The target is a DUF1971 domain-containing protein from Gammaproteobacteria.

Target sequence: MWERHLDKGTQQGVYPRLSVMQGTIIYYAYTDQYSPKPTETLVIKEGEFGVFPPETWHRIEAQTEDTVFNIDFYVDPKILAEG

Starting binder sequence: SSFFSNPPKYLKIRLLIIDMDEGILVGLTEIKVDYKEKKIEVGISINKNVKNWKKYEKLLLRIFLEILEYFFGDIEDYKDQYEEIKKKILERLQ

Structure prediction before any mutation:
């Protein structure tokens, strides 16, 4: 079985933006790795986007097999670099 | 991808390093994932007109490694491609 468990999310200072070009993405957020139910569910449709917090247990589901989407990670180097 | 319950057809992942005070794109990476063919393609672009671009390239590449591990680090279908890309990035960091 190749089904995946929850993912811990990105490190602090790296913020993903998920944009749906075709189809639908469903985002499920959880309190912790073992929670049986999501605490938040977001449906992101074609032409929409979501920005997700770092270090949050979650999973993502493409509602249809023809779904196409982008994830953009935004970083300001002054936030992560010591300089 | 390790976090998909039902995978998409295609995913494009970008990392954008932006100096927000100056409004300048410093660097960009891109990963294109074809889930049907189980293929990964990567691209890396650095704005060499930016002062200290070599420092920013290193930051970009290190974050890119974290993103690659996040999406493909424990996925058997992509293991060989991931390791090859990781090797090339680590060599570039030298």
């Amino acid at each position: 079985m190749w089904e995946r468990h929850l993912d811990k999310g990105t490190q602090q200072g790296v913020y993903p933006r998920l944009s749906v070009m075709q189809g639908t993405i469903i985002y499920y957020a959880y309190t912790d790795q073992y929670s049986p139910k999501p605490t938040e569910t977001l449906v992101i449709k074609e032409g929409e986007f979501g920005v997700f917090p770092p270090e949050t247990w979650h999973r993502i589901e493409a509602q249809t097999e023809d779904t196409v989407f982008n994830i953009d990670f935004y970083v300001d180097p002054k936030i992560l670099a010591e300089g | 991808s390790s976090f998909f319950s039902n995978p998409p057809k295609y995913l494009k992942i970008r990392l954008l390093i932006i100096d927000m005070d100056e409004g300048i794109l410093v660097g960009l990476t891109e990963i294109k994932v074809d889930y049907k063919e189980k293929k990964i393609e990567v691209g890396i672009s650095i704005n060499k007109n930016v002062k200290n671009w070599k420092k920013y390239e290193k930051l970009l590449l290190r974050i890119f490694l974290e993103i690659l591990e996040y999406f493909f680090g424990d996925i058997e279908d992509y293991k060989d491609q991931y390791e090859e890309i990781k090797k090339k990035i680590l060599e570039r960091l030298q």

Nothing here has been measured: every structure and every effect on binding is a model's prediction.

## Design 1: Ile18→Met

Problem: Before the binder replacement Ile18→Met goes on the order sheet, is it predicted to hurt binding?

Solution: No, it looks essentially neutral. Either residue rests against target Tyr74 and forms a backbone hydrogen bond with target Val75, so methionine seems to offer nothing extra. The baseline, meaning the best design so far, remains the starting binder.

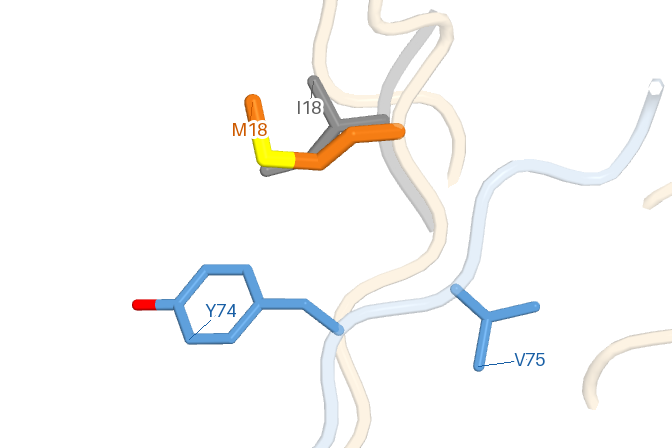
Binder Ile18→Met beside target Tyr74 and Val75, with the old side chain gray, the new one orange and target residues blue. These views use one predicted model apiece and draw its polar contacts as dashes; the text counts only contacts that most of the models share.

## Design 2: Lys12→Thr

Problem: After Lys12→Thr, does the modelled binder hold the target more or less avidly?

Solution: More avidly, the prediction suggests. Position 12, in the binder's first strand, keeps its backbone hydrogen bonds to target Phe69 and Ile71 but stops touching target Asn70. Threonine is compact and favors extended strands, which may suit this pairing of backbones. Thr12 joins the baseline.

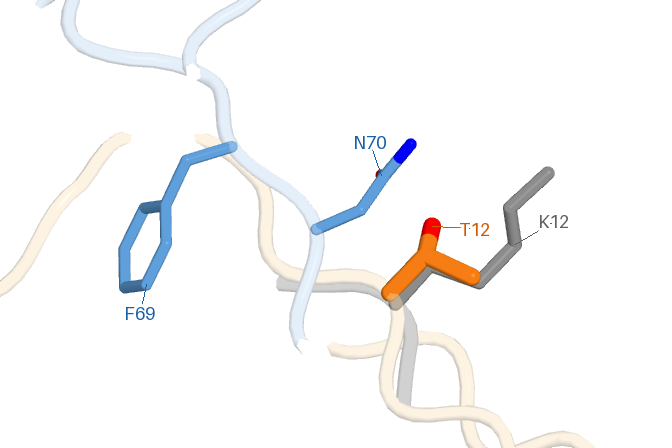
Binder Lys12→Thr beside target Phe69 and Asn70.

## Design 3: Tyr70→His

Problem: Tell me whether Tyr70→His affects predicted binding.

Solution: It doesn't appear to. In this baseline, Tyr70 on the binder's helix only grazes target Gly9 and His58. Histidine instead forms a hydrogen bond with target Asp7, perhaps worth little in competition with water. Tyr70 stays.

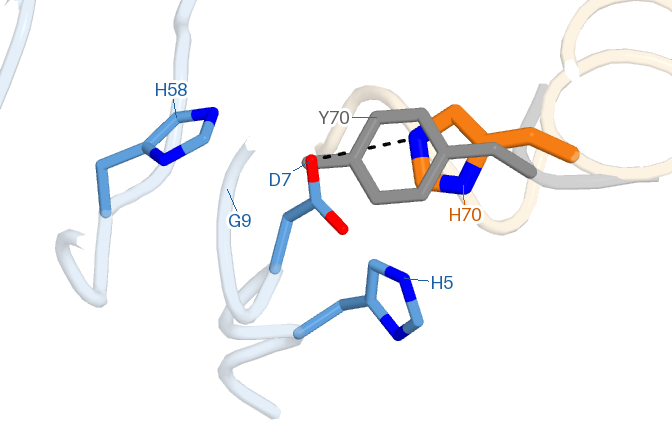
Binder Tyr70→His among target His5, Asp7, Gly9 and His58.

## Design 4: Leu16→Tyr

Problem: Compare the Leu16→Tyr design with the baseline: which is expected to bind more tightly?

Solution: Neither; they look equivalent. Both residues lie against target Asp72 and Tyr74, while the strand backbone pairs with target Phe73 and Val75. The aromatic ring finds no new partner, and the baseline stands.

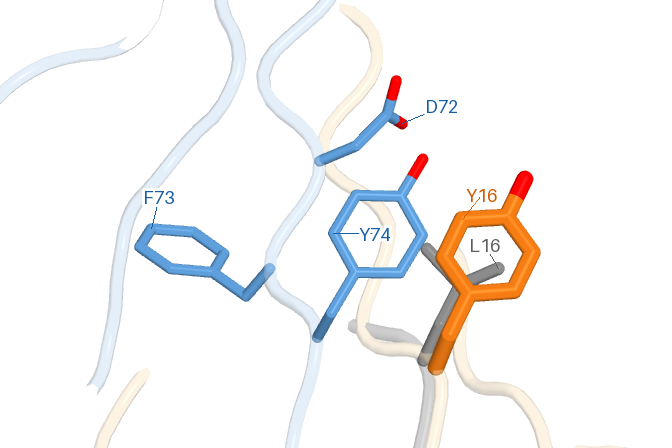
Binder Leu16→Tyr beside target Asp72, Phe73 and Tyr74.

## Design 5: Leu15→Ile/Met20→Phe

Problem: True or false: Leu15→Ile/Met20→Phe would boost predicted affinity.

Solution: False; computed affinity stays level. In the binder's strand, Ile15 settles against target Phe73, which leucine only brushes. In the following loop, Phe20 touches target Asp76 as methionine does, but a backbone hydrogen bond to it disappears. Gain and loss may cancel, and neither replacement is kept.

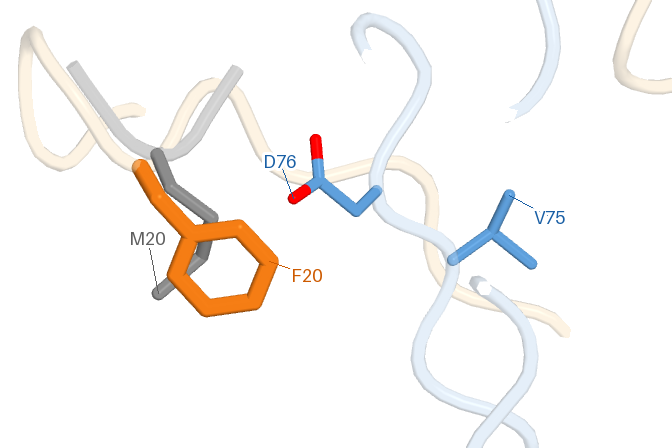
Binder Met20→Phe beside target Val75 and Asp76.

## Design 6: Leu16→Tyr/Ile17→Leu

Problem: Does Leu16→Tyr/Ile17→Leu bring about stronger predicted binding than the baseline's?

Solution: Yes, stronger binding is predicted. Binder Tyr16 still covers target Asp72 and Tyr74, and Leu17, like isoleucine, meets target Val75 and Pro77. Binder Leu15 gains contact with target Val75, while binder Ile67 leaves target Phe73. Since Tyr16 alone is neutral, Leu17 probably matters, by itself or with the tyrosine, perhaps by adjusting the hydrophobic fit. Both enter the baseline.

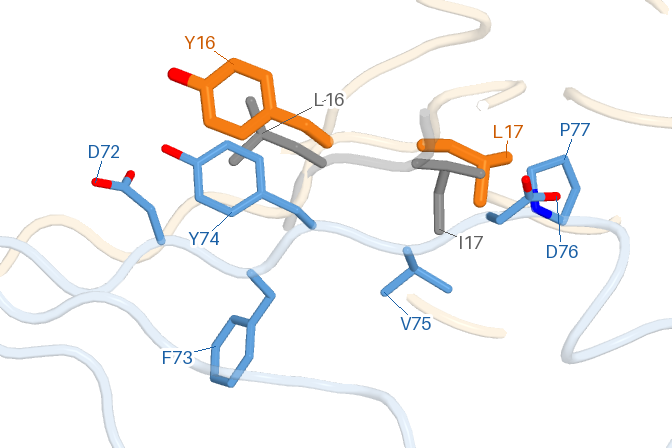
Binder Leu16→Tyr/Ile17→Leu along target residues Asp72 through Pro77.

## Design 7: Thr12→Lys/Tyr16→Val

Problem: Before ordering Thr12→Lys/Tyr16→Val, should we expect it to hurt binding?

Solution: Yes, predicted binding suffers. Binder Lys12 again leans on target Asn70, and the shorter Val16 reaches target Tyr74 but no longer Asp72. Backbone pairing survives at both positions, so side-chain fit is the likely cause, though neither replacement can be singled out. The baseline is unchanged.

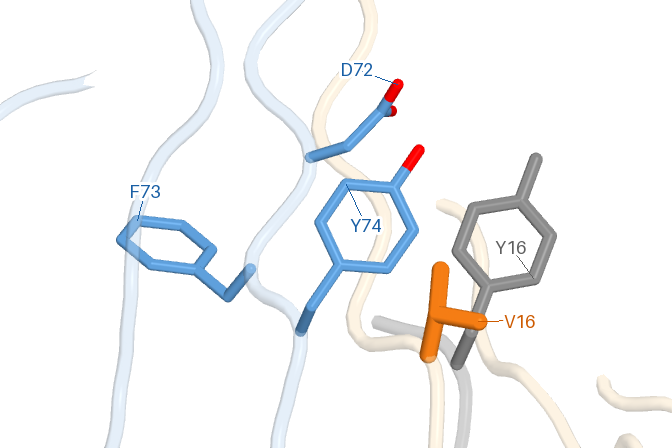
Binder Tyr16→Val beside target Asp72, Phe73 and Tyr74.

## Design 8: Pro8→His/Leu11→Val

Problem: After Pro8→His/Leu11→Val, is the binder expected to bind more or less avidly?

Solution: Far less avidly, by the prediction. Pro8, in the loop before the binder's first strand, nestles against target Ala62, Thr67 and Phe69, whereas histidine merely skims target Glu65. Val11 trades leucine's packing on target Phe69, Asn70 and Ile71 for contact with Val68 and a backbone bond to Phe69. Lost nonpolar packing at either position could be responsible. Neither replacement is kept.

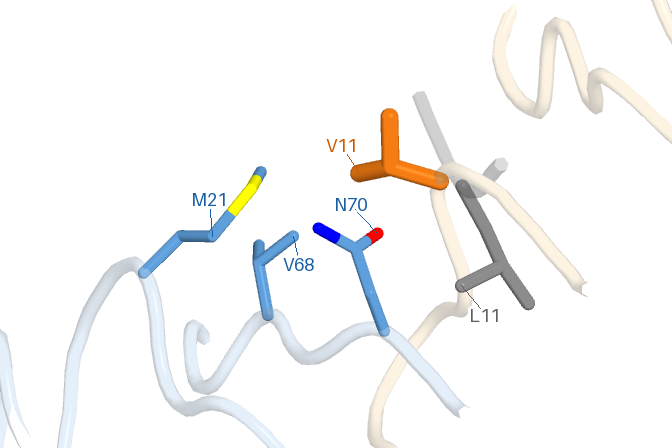
Binder Leu11→Val near target Met21, Val68 and Asn70, with the old binder laid onto the new pose.

## Design 9: Arg14→Gln/Asp21→Arg

Problem: Tell me whether Arg14→Gln/Asp21→Arg affects modelled binding.

Solution: It seems to: predicted binding weakens greatly. Neutral Gln14 loses arginine's salt bridge to target Asp72 and the strand's backbone bond to target Phe73. In the binder's loop, Arg21 pairs with target Asp76 but brings positive charge near target Lys78, formerly aspartate's salt-bridge partner. The binder also docks differently, which makes the two effects hard to separate. The baseline stands.

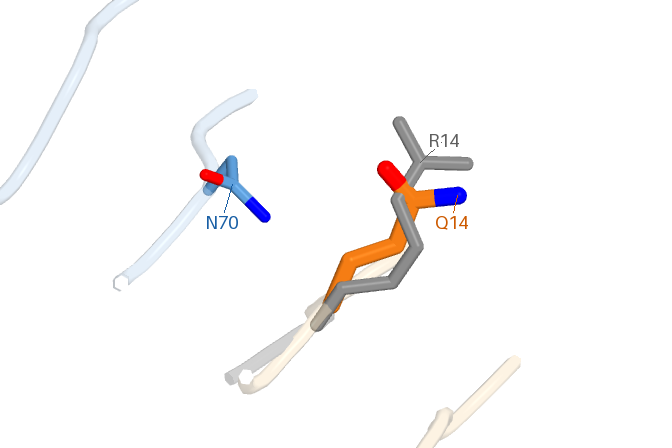
Binder Arg14→Gln near target Asn70, with the old binder laid onto the new pose.

## Design 10: Tyr10→Leu/Thr12→Lys

Problem: Compare Tyr10→Leu/Thr12→Lys with the baseline: which binds more tightly in the model?

Solution: Neither; the predictions are about equal. Binder Leu10 preserves tyrosine's contact with target Val68, and both strand positions keep their backbone bonds. Lys12 does not press on target Asn70 this time, so any cost of lysine may depend on its surroundings. The baseline retains Tyr10 and Thr12.

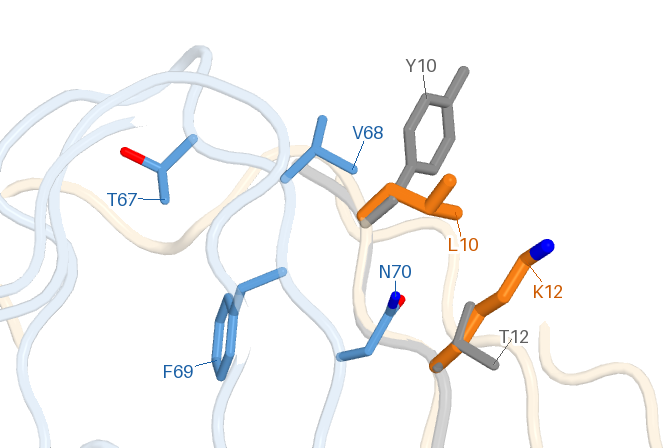
Binder Tyr10→Leu/Thr12→Lys along target Thr67, Val68, Phe69 and Asn70.

## Design 11: Gly23→Pro

Problem: True or false: Gly23→Pro would raise computed affinity.

Solution: True, predicted affinity goes up. Gly23, in the binder's second strand, has no lasting target contact, while proline rests against target Tyr74. Proline rings pack well on aromatic ones and stiffen the backbone, and either property may help. The pose also shifts: binder Phe4 moves from target Ile60 and Phe69 to Ala62, and binder Asn6 gains a backbone hydrogen bond to target Trp2. Pro23 joins the baseline.

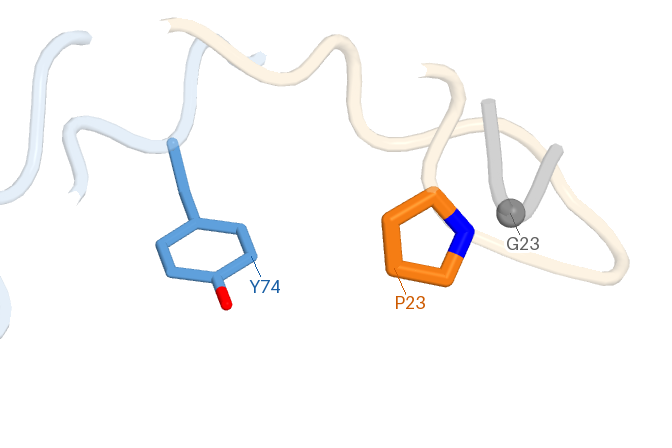
Binder Gly23→Pro beside target Tyr74, with the old binder laid onto the new pose.

## Design 12: Phe71→Asp

Problem: Does Phe71→Asp yield stronger modelled binding than the baseline's?

Solution: No, predicted binding weakens sharply. From the binder's helix, Phe71 fits against a hydrophobic cluster of target Trp2, Ile60 and Phe69. Aspartate holds none of these contacts, probably because it is too short and too polar for that surface. Phe71 stays.

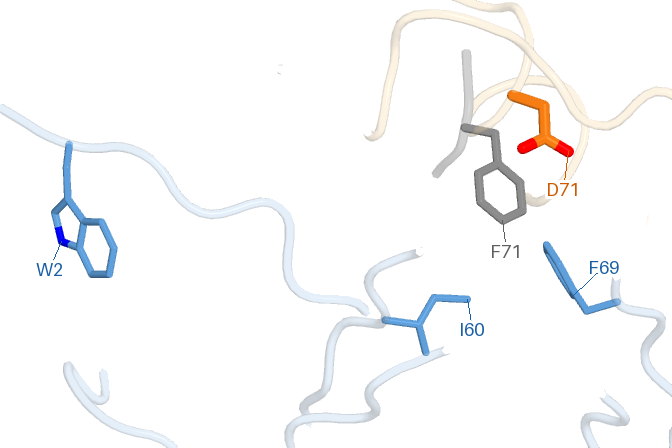
Binder Phe71→Asp near target Trp2, Ile60 and Phe69.

## Design 13: Thr12→Phe/Tyr70→Val

Problem: Before Thr12→Phe/Tyr70→Val goes on the order sheet, is it predicted to harm binding?

Solution: Yes, modelled binding suffers. In the current pose, binder Tyr70 lies against target Trp2, His5, Asp7 and Ile60 and forms hydrogen bonds to the target backbone there. Valine, lacking both ring and hydroxyl, only grazes target Asp7. Meanwhile binder Phe12 puts bulk against target Asn70. Either change could contribute, and neither is kept.

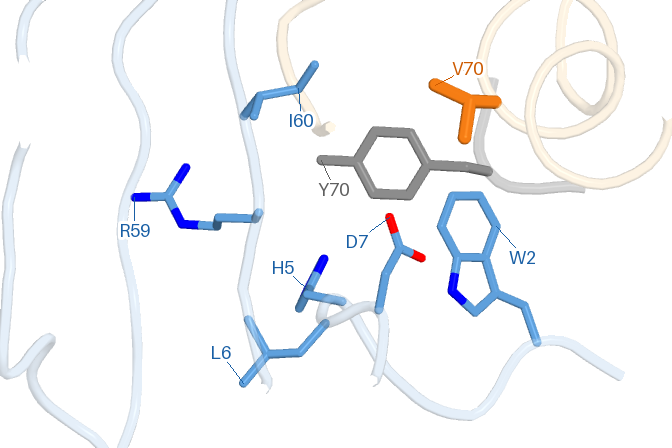
Binder Tyr70→Val among target Trp2, His5, Asp7 and Ile60.

## Design 14: Glu66→Asp

Problem: After Glu66→Asp, does the modelled binder bind more or less avidly?

Solution: Apparently neither; predicted binding looks unchanged. Glu66 on the binder's helix sits near the like charge of target Asp7, which the shorter aspartate scarcely reaches. Any relief may be offset as binder Tyr70 and Phe71 lose their packing on target Trp2. Glu66 stays.

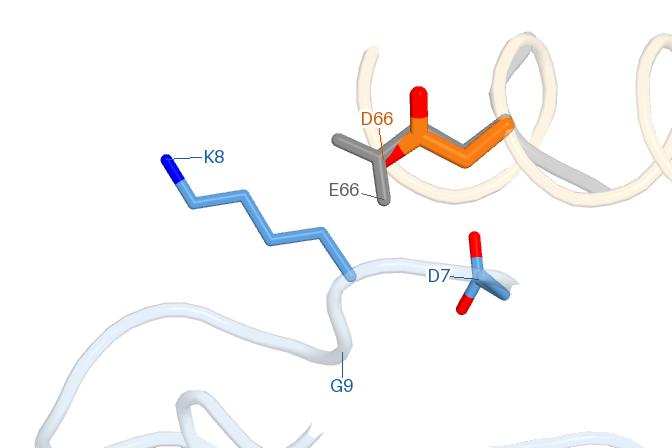
Binder Glu66→Asp near target Asp7, Lys8 and Gly9.

## Design 15: Ile63→Lys

Problem: Tell me whether Ile63→Lys alters computed binding.

Solution: It doesn't seem to. Lysine at this helix position keeps isoleucine's contact with target Phe73 and adds target Thr10 as the pose shifts. Its long hydrocarbon stem may stand in for the nonpolar side chain. The baseline keeps Ile63.

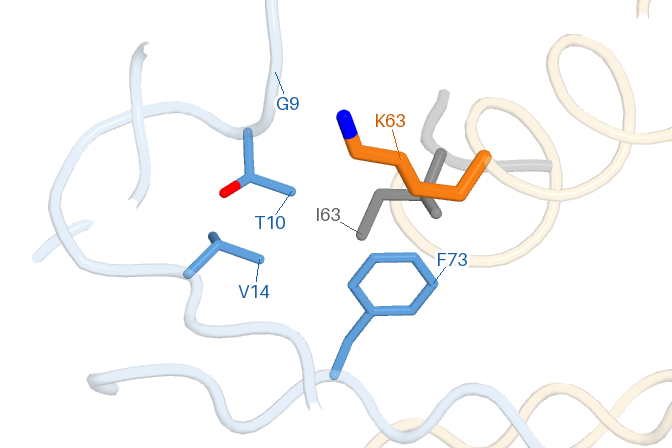
Binder Ile63→Lys among target Gly9, Thr10, Val14 and Phe73.

## Design 16: Pro8→Arg

Problem: Compare the Pro8→Arg design with the baseline: which is predicted to bind more tightly?

Solution: The baseline, by a wide margin. Binder Pro8 rests on target Phe69, while arginine finds no stable partner. A flexible, charged side chain probably cannot supply proline's compact packing or its restraint on the loop, a reading consistent with Design 8. Pro8 stays.

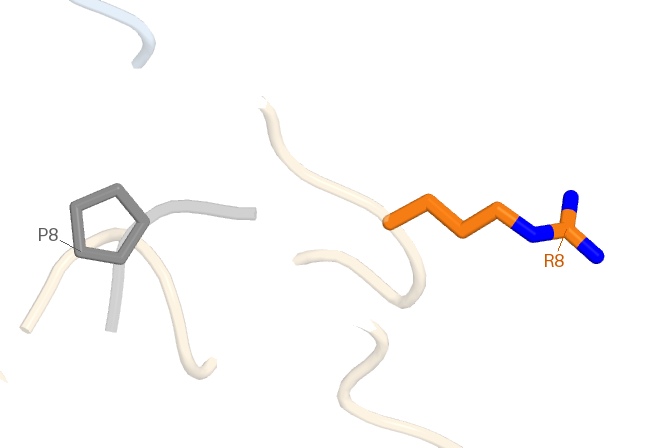
Binder Pro8→Arg, with the old binder laid onto the new pose.

## Design 17: Thr12→Tyr

Problem: True or false: Thr12→Tyr would boost modelled affinity.

Solution: False; predicted affinity goes down. Binder Tyr12 keeps the backbone bond to target Ile71 and adds one to target Asn70, so local contacts don't explain the decline. Farther away, binder Leu59 and Tyr70 lose packing on target Leu80 and Trp2, respectively, hinting that bulk here disturbs the wider fit. Thr12 stays.

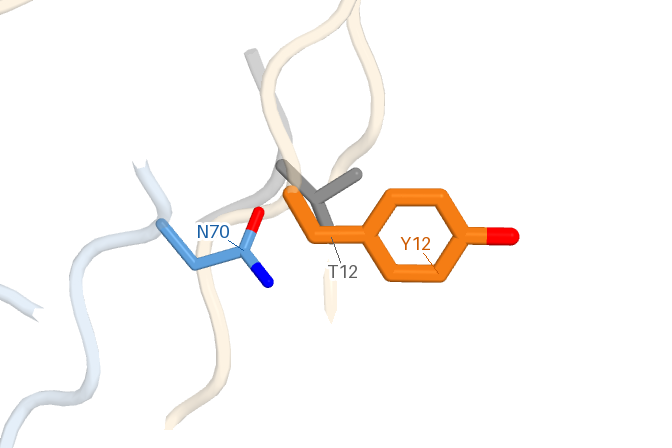
Binder Thr12→Tyr beside target Asn70.

## What this target wants

The best design overall is Design 11, which carries Lys12→Thr/Leu16→Tyr/Ile17→Leu/Gly23→Pro and is predicted to bind far better than the starting binder.

Final binder sequence: SSFFSNPPKYLTIRLYLIDMDEPILVGLTEIKVDYKEKKIEVGISINKNVKNWKKYEKLLLRIFLEILEYFFGDIEDYKDQYEEIKKKILERLQ

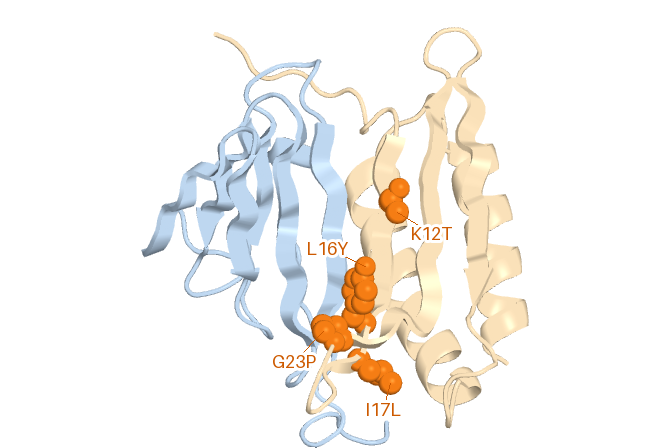
The final complex, with the target pale blue, the binder pale orange and side chains that differ from the start as orange spheres.

The predictions favor a binder strand that pairs its backbone with target Ile71, Phe73 and Val75. Along that strand they favor compact threonine at 12, arginine at 14 opposite target Asp72, a side chain at 16 large enough to span target Asp72 and Tyr74, and leucine at 17, modelled alongside Tyr16, against target Val75.

Around the strand, they favor binder prolines at 8 and 23, facing target Phe69 and Tyr74 respectively. In the final pose, the binder's aromatic Tyr70 and Phe71 cover the patch around target Trp2 and Ile60. Binder positions 10, 15, 18, 20, 63 and 66 appear to tolerate the replacements tried.

The predictions disfavor arginine at binder position 8, aspartate at 71 and a bulky ring at 12. Shrinking binder residues 11, 16 or 70 to valine, or altering the charges at 14 and 21, also looks risky, although that evidence comes only from paired replacements.